The target is a TfoX N-terminal domain-containing protein from Actinomycetes.

Target sequence: MTNDPNLTDRVRDALIAEESLREVSMFGGLSFMVNDKMVVNVRNNGDLLVRVAPERAPELLMRPGAAQAEMGHGRRMGDGWISVTAASVESSPQLDEWLDVAMQYNACSPPARPKSRRPRRNV

Starting binder sequence: QSEEEFDRLLEFKPSRLGNRVMDREIARRLRELDELGGESGRRRLRRILRDTVERYMEEGDYDELFDRYYEIYLDAVEEVLEELRRERRQ

All structures and effects described here are predictions from modelling, and none has been checked by experiment.

## Mutant 1: R68N

R68N gives a predicted gain in binding. In the binder's fourth helix, R68 has no stable partner, while asparagine grazes the target's R113, P114 and K115. Removing a positive charge beside this basic tail may ease repulsion. Elsewhere, binder L9 and K13 gain backbone hydrogen bonds to target G28 and S25, respectively, and binder L17 packs against target R12. This mutant becomes the template.

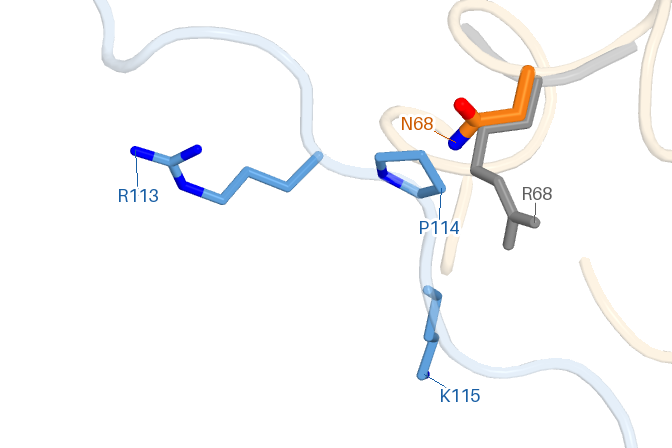
R68N beside target R113, P114 and K115, with the old side chain in gray, the new one in orange and target residues in blue. Throughout, dashed lines are the polar contacts of just the one model drawn; the description keeps to bonds found in a majority of the models.

## Mutant 2: D63E+Y69W

D63E+Y69W leaves predicted binding about the same. Both positions are in helix 4. Glutamate gives up the aspartate's salt bridge to target R51, but still packs there, reaches W81 and hydrogen-bonds to Y105, which may compensate. Tryptophan covers target M26 and F27 just as tyrosine does, so its extra bulk finds no new partner. The template is unchanged.

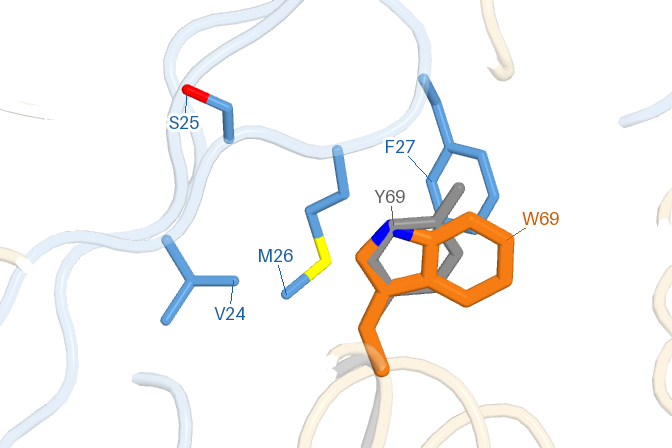
Y69W with target V24, S25, M26 and F27.

## Mutant 3: L9F+F66I

L9F+F66I is predicted to bind far worse. Binder F66, in helix 4, fills a hydrophobic patch made of target M26, F27, M38, L49, M71, M77 and W81. The smaller, branched isoleucine loses L49, M71 and M77. At loop position 9, phenylalanine keeps the leucine's contacts and adds target M71, although binder K13 loses its bond to target S25. The underfilled patch is the likelier cause, and neither replacement is kept.

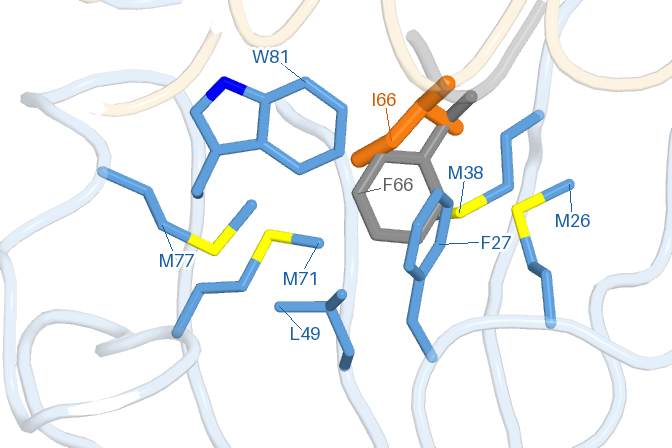
F66I among target M26, F27, M38, L49, M71, M77 and W81.

## Mutant 4: L9I+F66V

For L9I+F66V, the predicted effect is negative. Valine at 66 reaches only target F27, M38 and W81. Isoleucine at 9 preserves the backbone hydrogen bonds and trades packing on target G28 for M71. The binder shifts, gaining contacts through E5 and F6 while K13, S15 and L17 each lose an interaction. A small side chain again seems a poor substitute for the ring at 66, and the template stays.

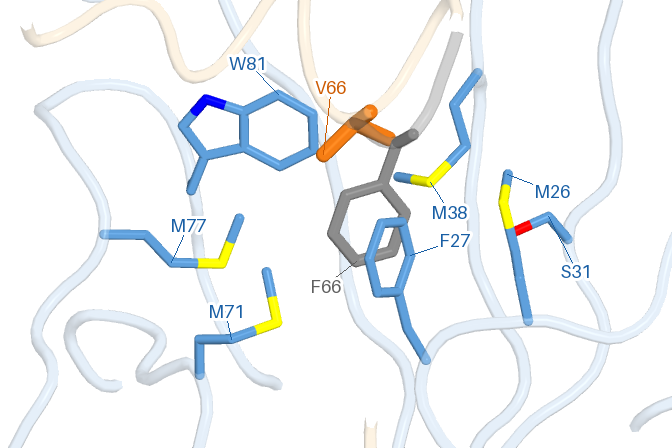
F66V with target M26, F27, S31, M38, M71, M77 and W81.

## Mutant 5: L10S+R55H

L10S+R55H is predicted to strengthen binding. Serine at loop position 10 gives up the leucine's packing on target F27, and binder L9 loses its backbone bonds to target F27 and G28. In exchange, the binder's N-terminus engages: S2 hydrogen-bonds to the target's G72 backbone, E5 forms a salt bridge with R43, and F6 packs on M71. In helix 3, histidine replaces an unpartnered arginine and brushes target R118, possibly with less repulsion. The two effects cannot be separated, and both replacements enter the template.

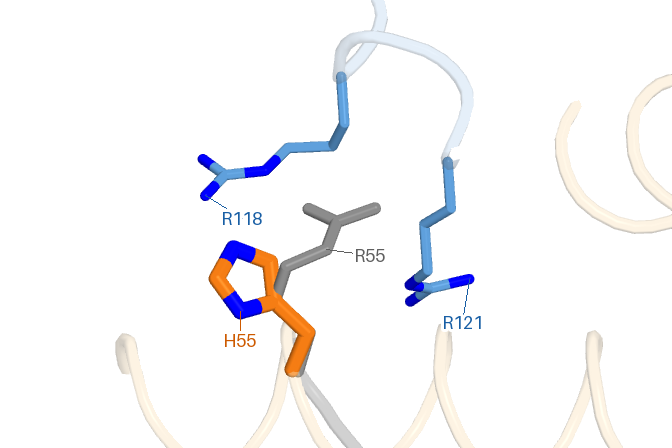
R55H near target R118 and R121.

## Mutant 6: E78A

E78A makes no appreciable difference to predicted binding. Neither side chain at this helix 4 position holds a target contact. Binder E79 gains a salt bridge to target R118, while binder S2 loses its bond to target G72. Position 78 appears to contribute little, and the template keeps its glutamate.

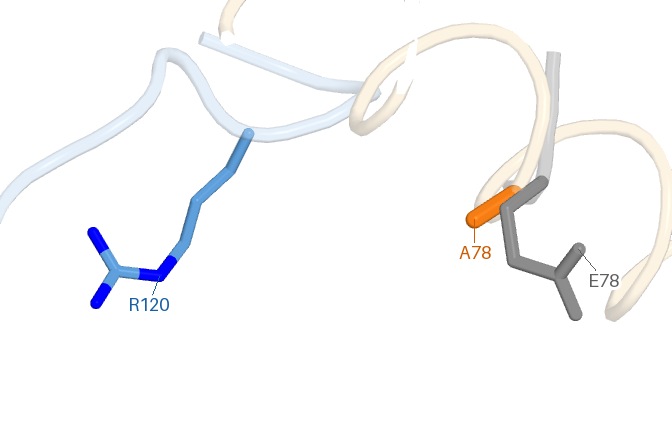
E78A near target R120.

## Mutant 7: E3D+D63L

E3D+D63L brings a predicted loss. Leucine at 63 cannot form the salt bridge to target R51 and makes only glancing contact with R51 and W81. Near the N-terminus, the shorter D3 still hydrogen-bonds to target H73 but no longer packs against it, and binder S2 loses its bond to target G72. Mutant 2 tolerates losing the same bridge, so the trouble may be a nonpolar group beside R51, or the loosened N-terminus. Both replacements are dropped.

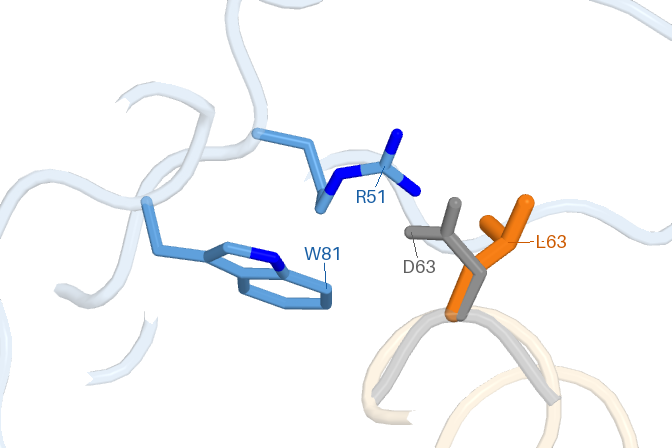
D63L with target R51 and W81.

## Mutant 8: H55Y+M57I

H55Y+M57I is predicted to weaken binding. These helix 3 replacements look harmless locally: tyrosine packs on target R118, which histidine only grazes, and isoleucine keeps the methionine's partners, target M71 and R75. However, binder S2 and F6 let go of target G72, and F6 also leaves M71, which binder L65 now touches. Branching at 57 might disturb this neighboring packing, but neither replacement is tested alone. The template stands.

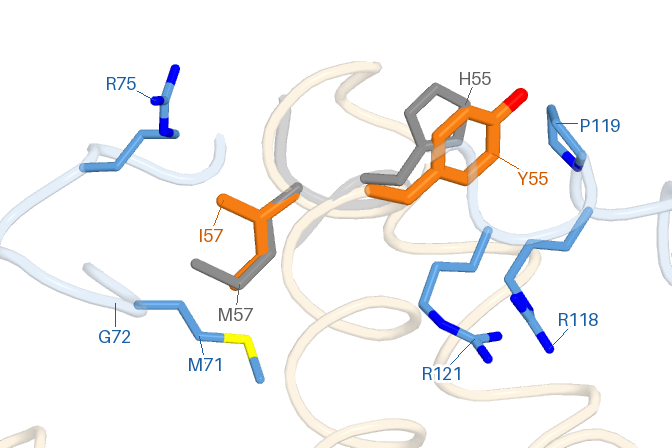
M57I and H55Y with target M71, G72, R75, R118, P119 and R121.

## Mutant 9: F66V+N68D

A large predicted loss follows F66V+N68D. Valine holds on to target M26, F27, M38 and W81 but misses L49, M71 and M77. Binder V53 and Y62 also lose their packing on target F27 and M71, respectively, suggesting that F66 supports the surrounding contacts. Aspartate at 68 might be expected to suit the basic tail, yet it loses the asparagine's light contact with target R113 and P114. Neither replacement is retained.

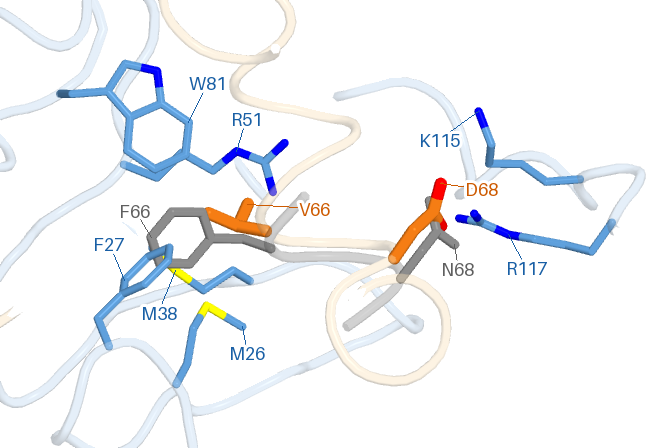
F66V and N68D with target M26, F27, M38, R51, W81, K115 and R117.

## Mutant 10: Y70R+E83R

Y70R+E83R is predicted to bind worse. In helix 4, Y70 packs on V24 of a target strand, whereas arginine finds no stable partner. R83 hydrogen-bonds to target N122, where glutamate merely brushes V123. The binder moves, and despite a new salt bridge from its E54 to target R75, the N-terminal contacts won in mutant 5 disappear. Lost aromatic packing and extra positive charge near a basic surface are both plausible causes. The template is retained.

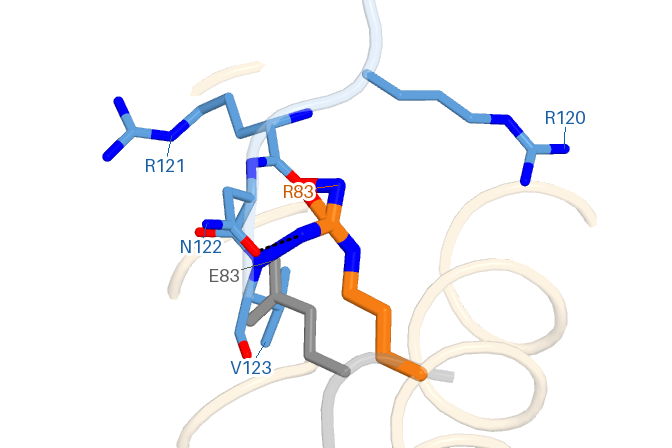
E83R with target R120, R121, N122 and V123.

## Mutant 11: S15D+T52K

With S15D+T52K, predicted binding is essentially unchanged. In the binder's loop, aspartate swaps the serine's hydrogen bond to the target's E23 backbone for bonds to S25, and extends its packing to V24 and S25. Binder K13 and L17 each lose a hydrogen bond to that strand. Position 52, in helix 3, has no stable contact either way. Even new salt bridges from binder E54 and E64 to target R75 and R113 bring no net benefit, so the template stays.

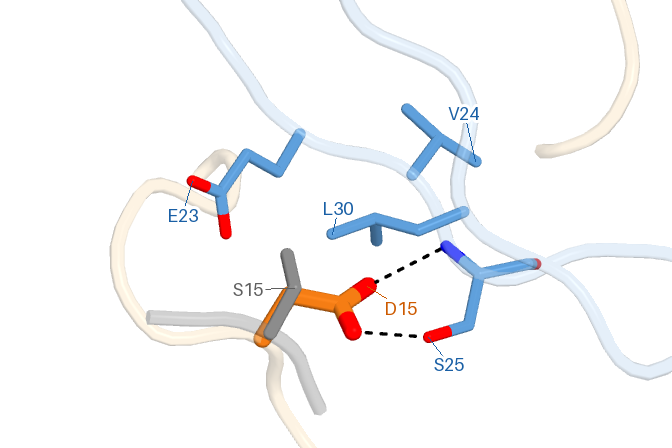
S15D beside target E23, V24, S25 and L30.

## Mutant 12: H55D+E83F

The predicted effect of H55D+E83F is neutral. Aspartate at 55 lightly touches target R118 and R120, much as histidine touches R118, and phenylalanine at 83 loses a marginal contact with target V123. Binder D61 gains a salt bridge to target R118, and binder D67 a hydrogen bond to the A112 backbone. The target's tail may be too mobile to reward such additions. Neither replacement is carried forward.

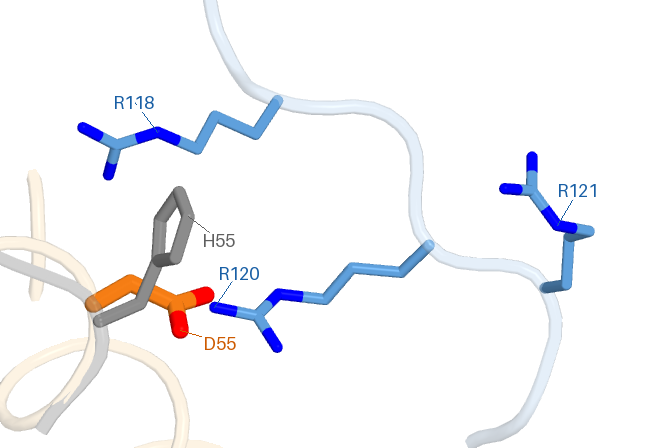
H55D near target R118, R120 and R121.

## Mutant 13: D23E+E64Q

D23E+E64Q is predicted to bind better. In helix 4, E64 packs on target K115, whereas glutamine hydrogen-bonds to the backbone of target R113. Its amide can donate a hydrogen bond, which a charged carboxylate cannot. In helix 2, the longer glutamate at binder position 23 just reaches the target's own E23, a like-charge contact that offers no obvious benefit. Q64 is the more plausible contributor, though it is not isolated. Both replacements join the template.

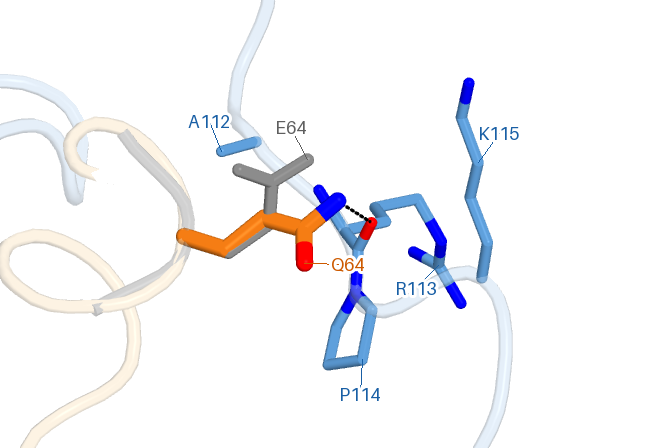
E64Q with target A112, R113, P114 and K115.

## Mutant 14: L17G+Y56L

L17G+Y56L results in a predicted loss. Binder loop residue L17 packs on target R12, L21, R22 and E23 and pairs its backbone with E23. Glycine only skims R22 and E23, and binder R16 also loses its bond to target E23. Without the leucine, the loop probably becomes too flexible to hold the strand edge. Position 56, in helix 3, has no stable target contact, but may matter indirectly, since binder F6 also leaves target F27 and M71. The template is unchanged.

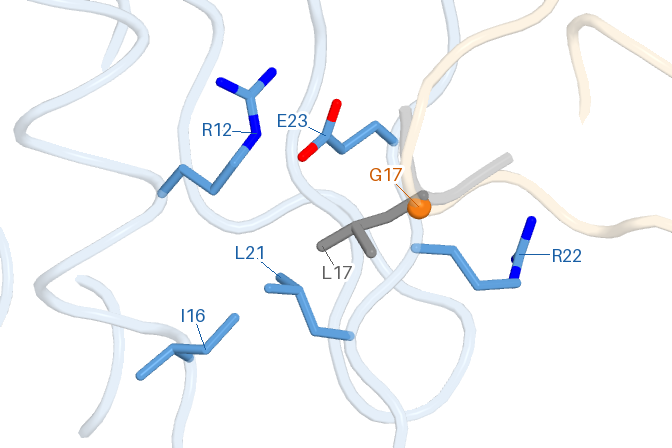
L17G with target R12, I16, L21, R22 and E23.

## Mutant 15: Y69A+A76M

Y69A+A76M is predicted to weaken binding. Alanine at 69 still touches target M26 and F27 but cannot reach V24 as tyrosine does. Farther along helix 4, methionine adds only a faint contact with target R118. Binder E5 loses its salt bridge to target R43, and binder F6 its packing on F27 and M71. Since tryptophan is tolerated at 69, a large aromatic side chain may be what matters there. Both replacements are set aside.

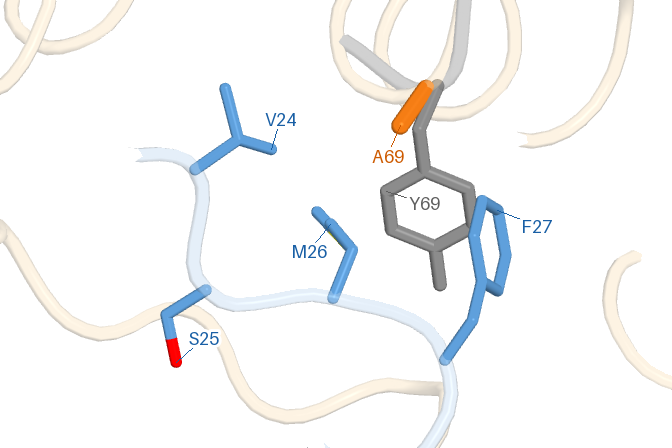
Y69A beside target V24, S25, M26 and F27.

## Mutant 16: F66P+A76D

For F66P+A76D, the predicted effect is strongly negative. Proline retains target M26, M38 and W81 but loses F27, L49, M71 and M77, and it may also distort helix 4. Binder E5 and F6 leave target F27, and binder N68 leaves P114. Aspartate at 76, like alanine, has no stable target contact, and new contacts from binder I72 and D75 to target K115 do not make up the deficit. The template stands.

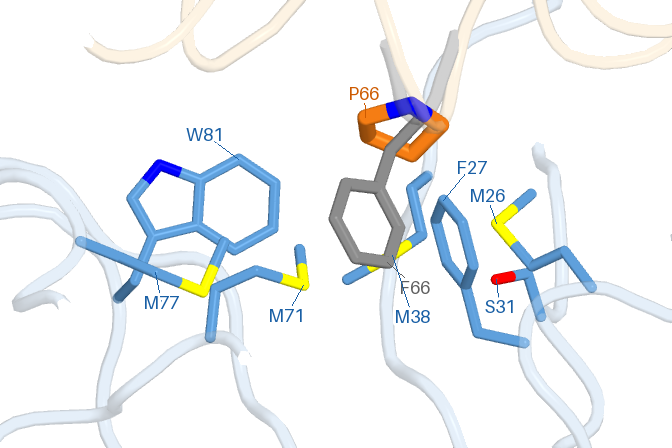
F66P with target M26, F27, S31, M38, M71, M77 and W81.

## The resulting design

The best design is mutant 13, which carries L10S+D23E+R55H+E64Q+R68N. It is predicted to bind far better than the starting binder, with a confidently modelled interface.

Final binder sequence: QSEEEFDRLSEFKPSRLGNRVMEREIARRLRELDELGGESGRRRLRRILRDTVEHYMEEGDYDQLFDNYYEIYLDAVEEVLEELRRERRQ

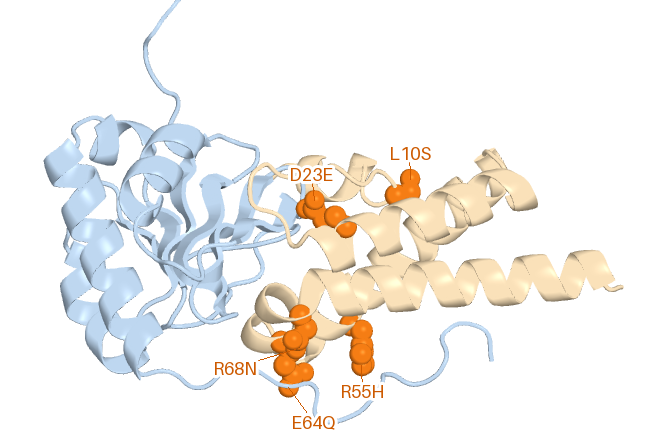
The final complex, with the target in pale blue, the binder in pale orange and side chains that differ from the start as orange spheres.

## What the target wants

The predictions favor a large hydrophobic side chain at binder position 66, where phenylalanine spans the target patch from M26 and F27 to M77 and W81. Every mutant with isoleucine, valine or proline there is predicted to bind worse, usually by a wide margin, although each carries a second replacement. Around this center, binder F6, L9, V53, M57, Y62 and L65 add nonpolar cover, chiefly over target F27 and M71. Aromatic residues at 69 and 70 extend it along the target's V24 to F27 stretch.

At the edges, the models favor leucine at binder position 17, with the loop hydrogen-bonded to the target strand at E23 and S25. Acidic binder residues suit the basic sites, with D63 and D67 at target R51 and E5 at R43. Beside target R113 to K115, the neutral amides Q64 and N68 are favored, while extra salt bridges to the tail bring no clear predicted gain.

The changes to avoid are shrinking 17, 66 or 69, putting leucine at 63, placing arginine at 68 or 70, and dislodging binder F6 from target M71. Apart from the preference at 68, these lessons rest on paired replacements and remain inferences.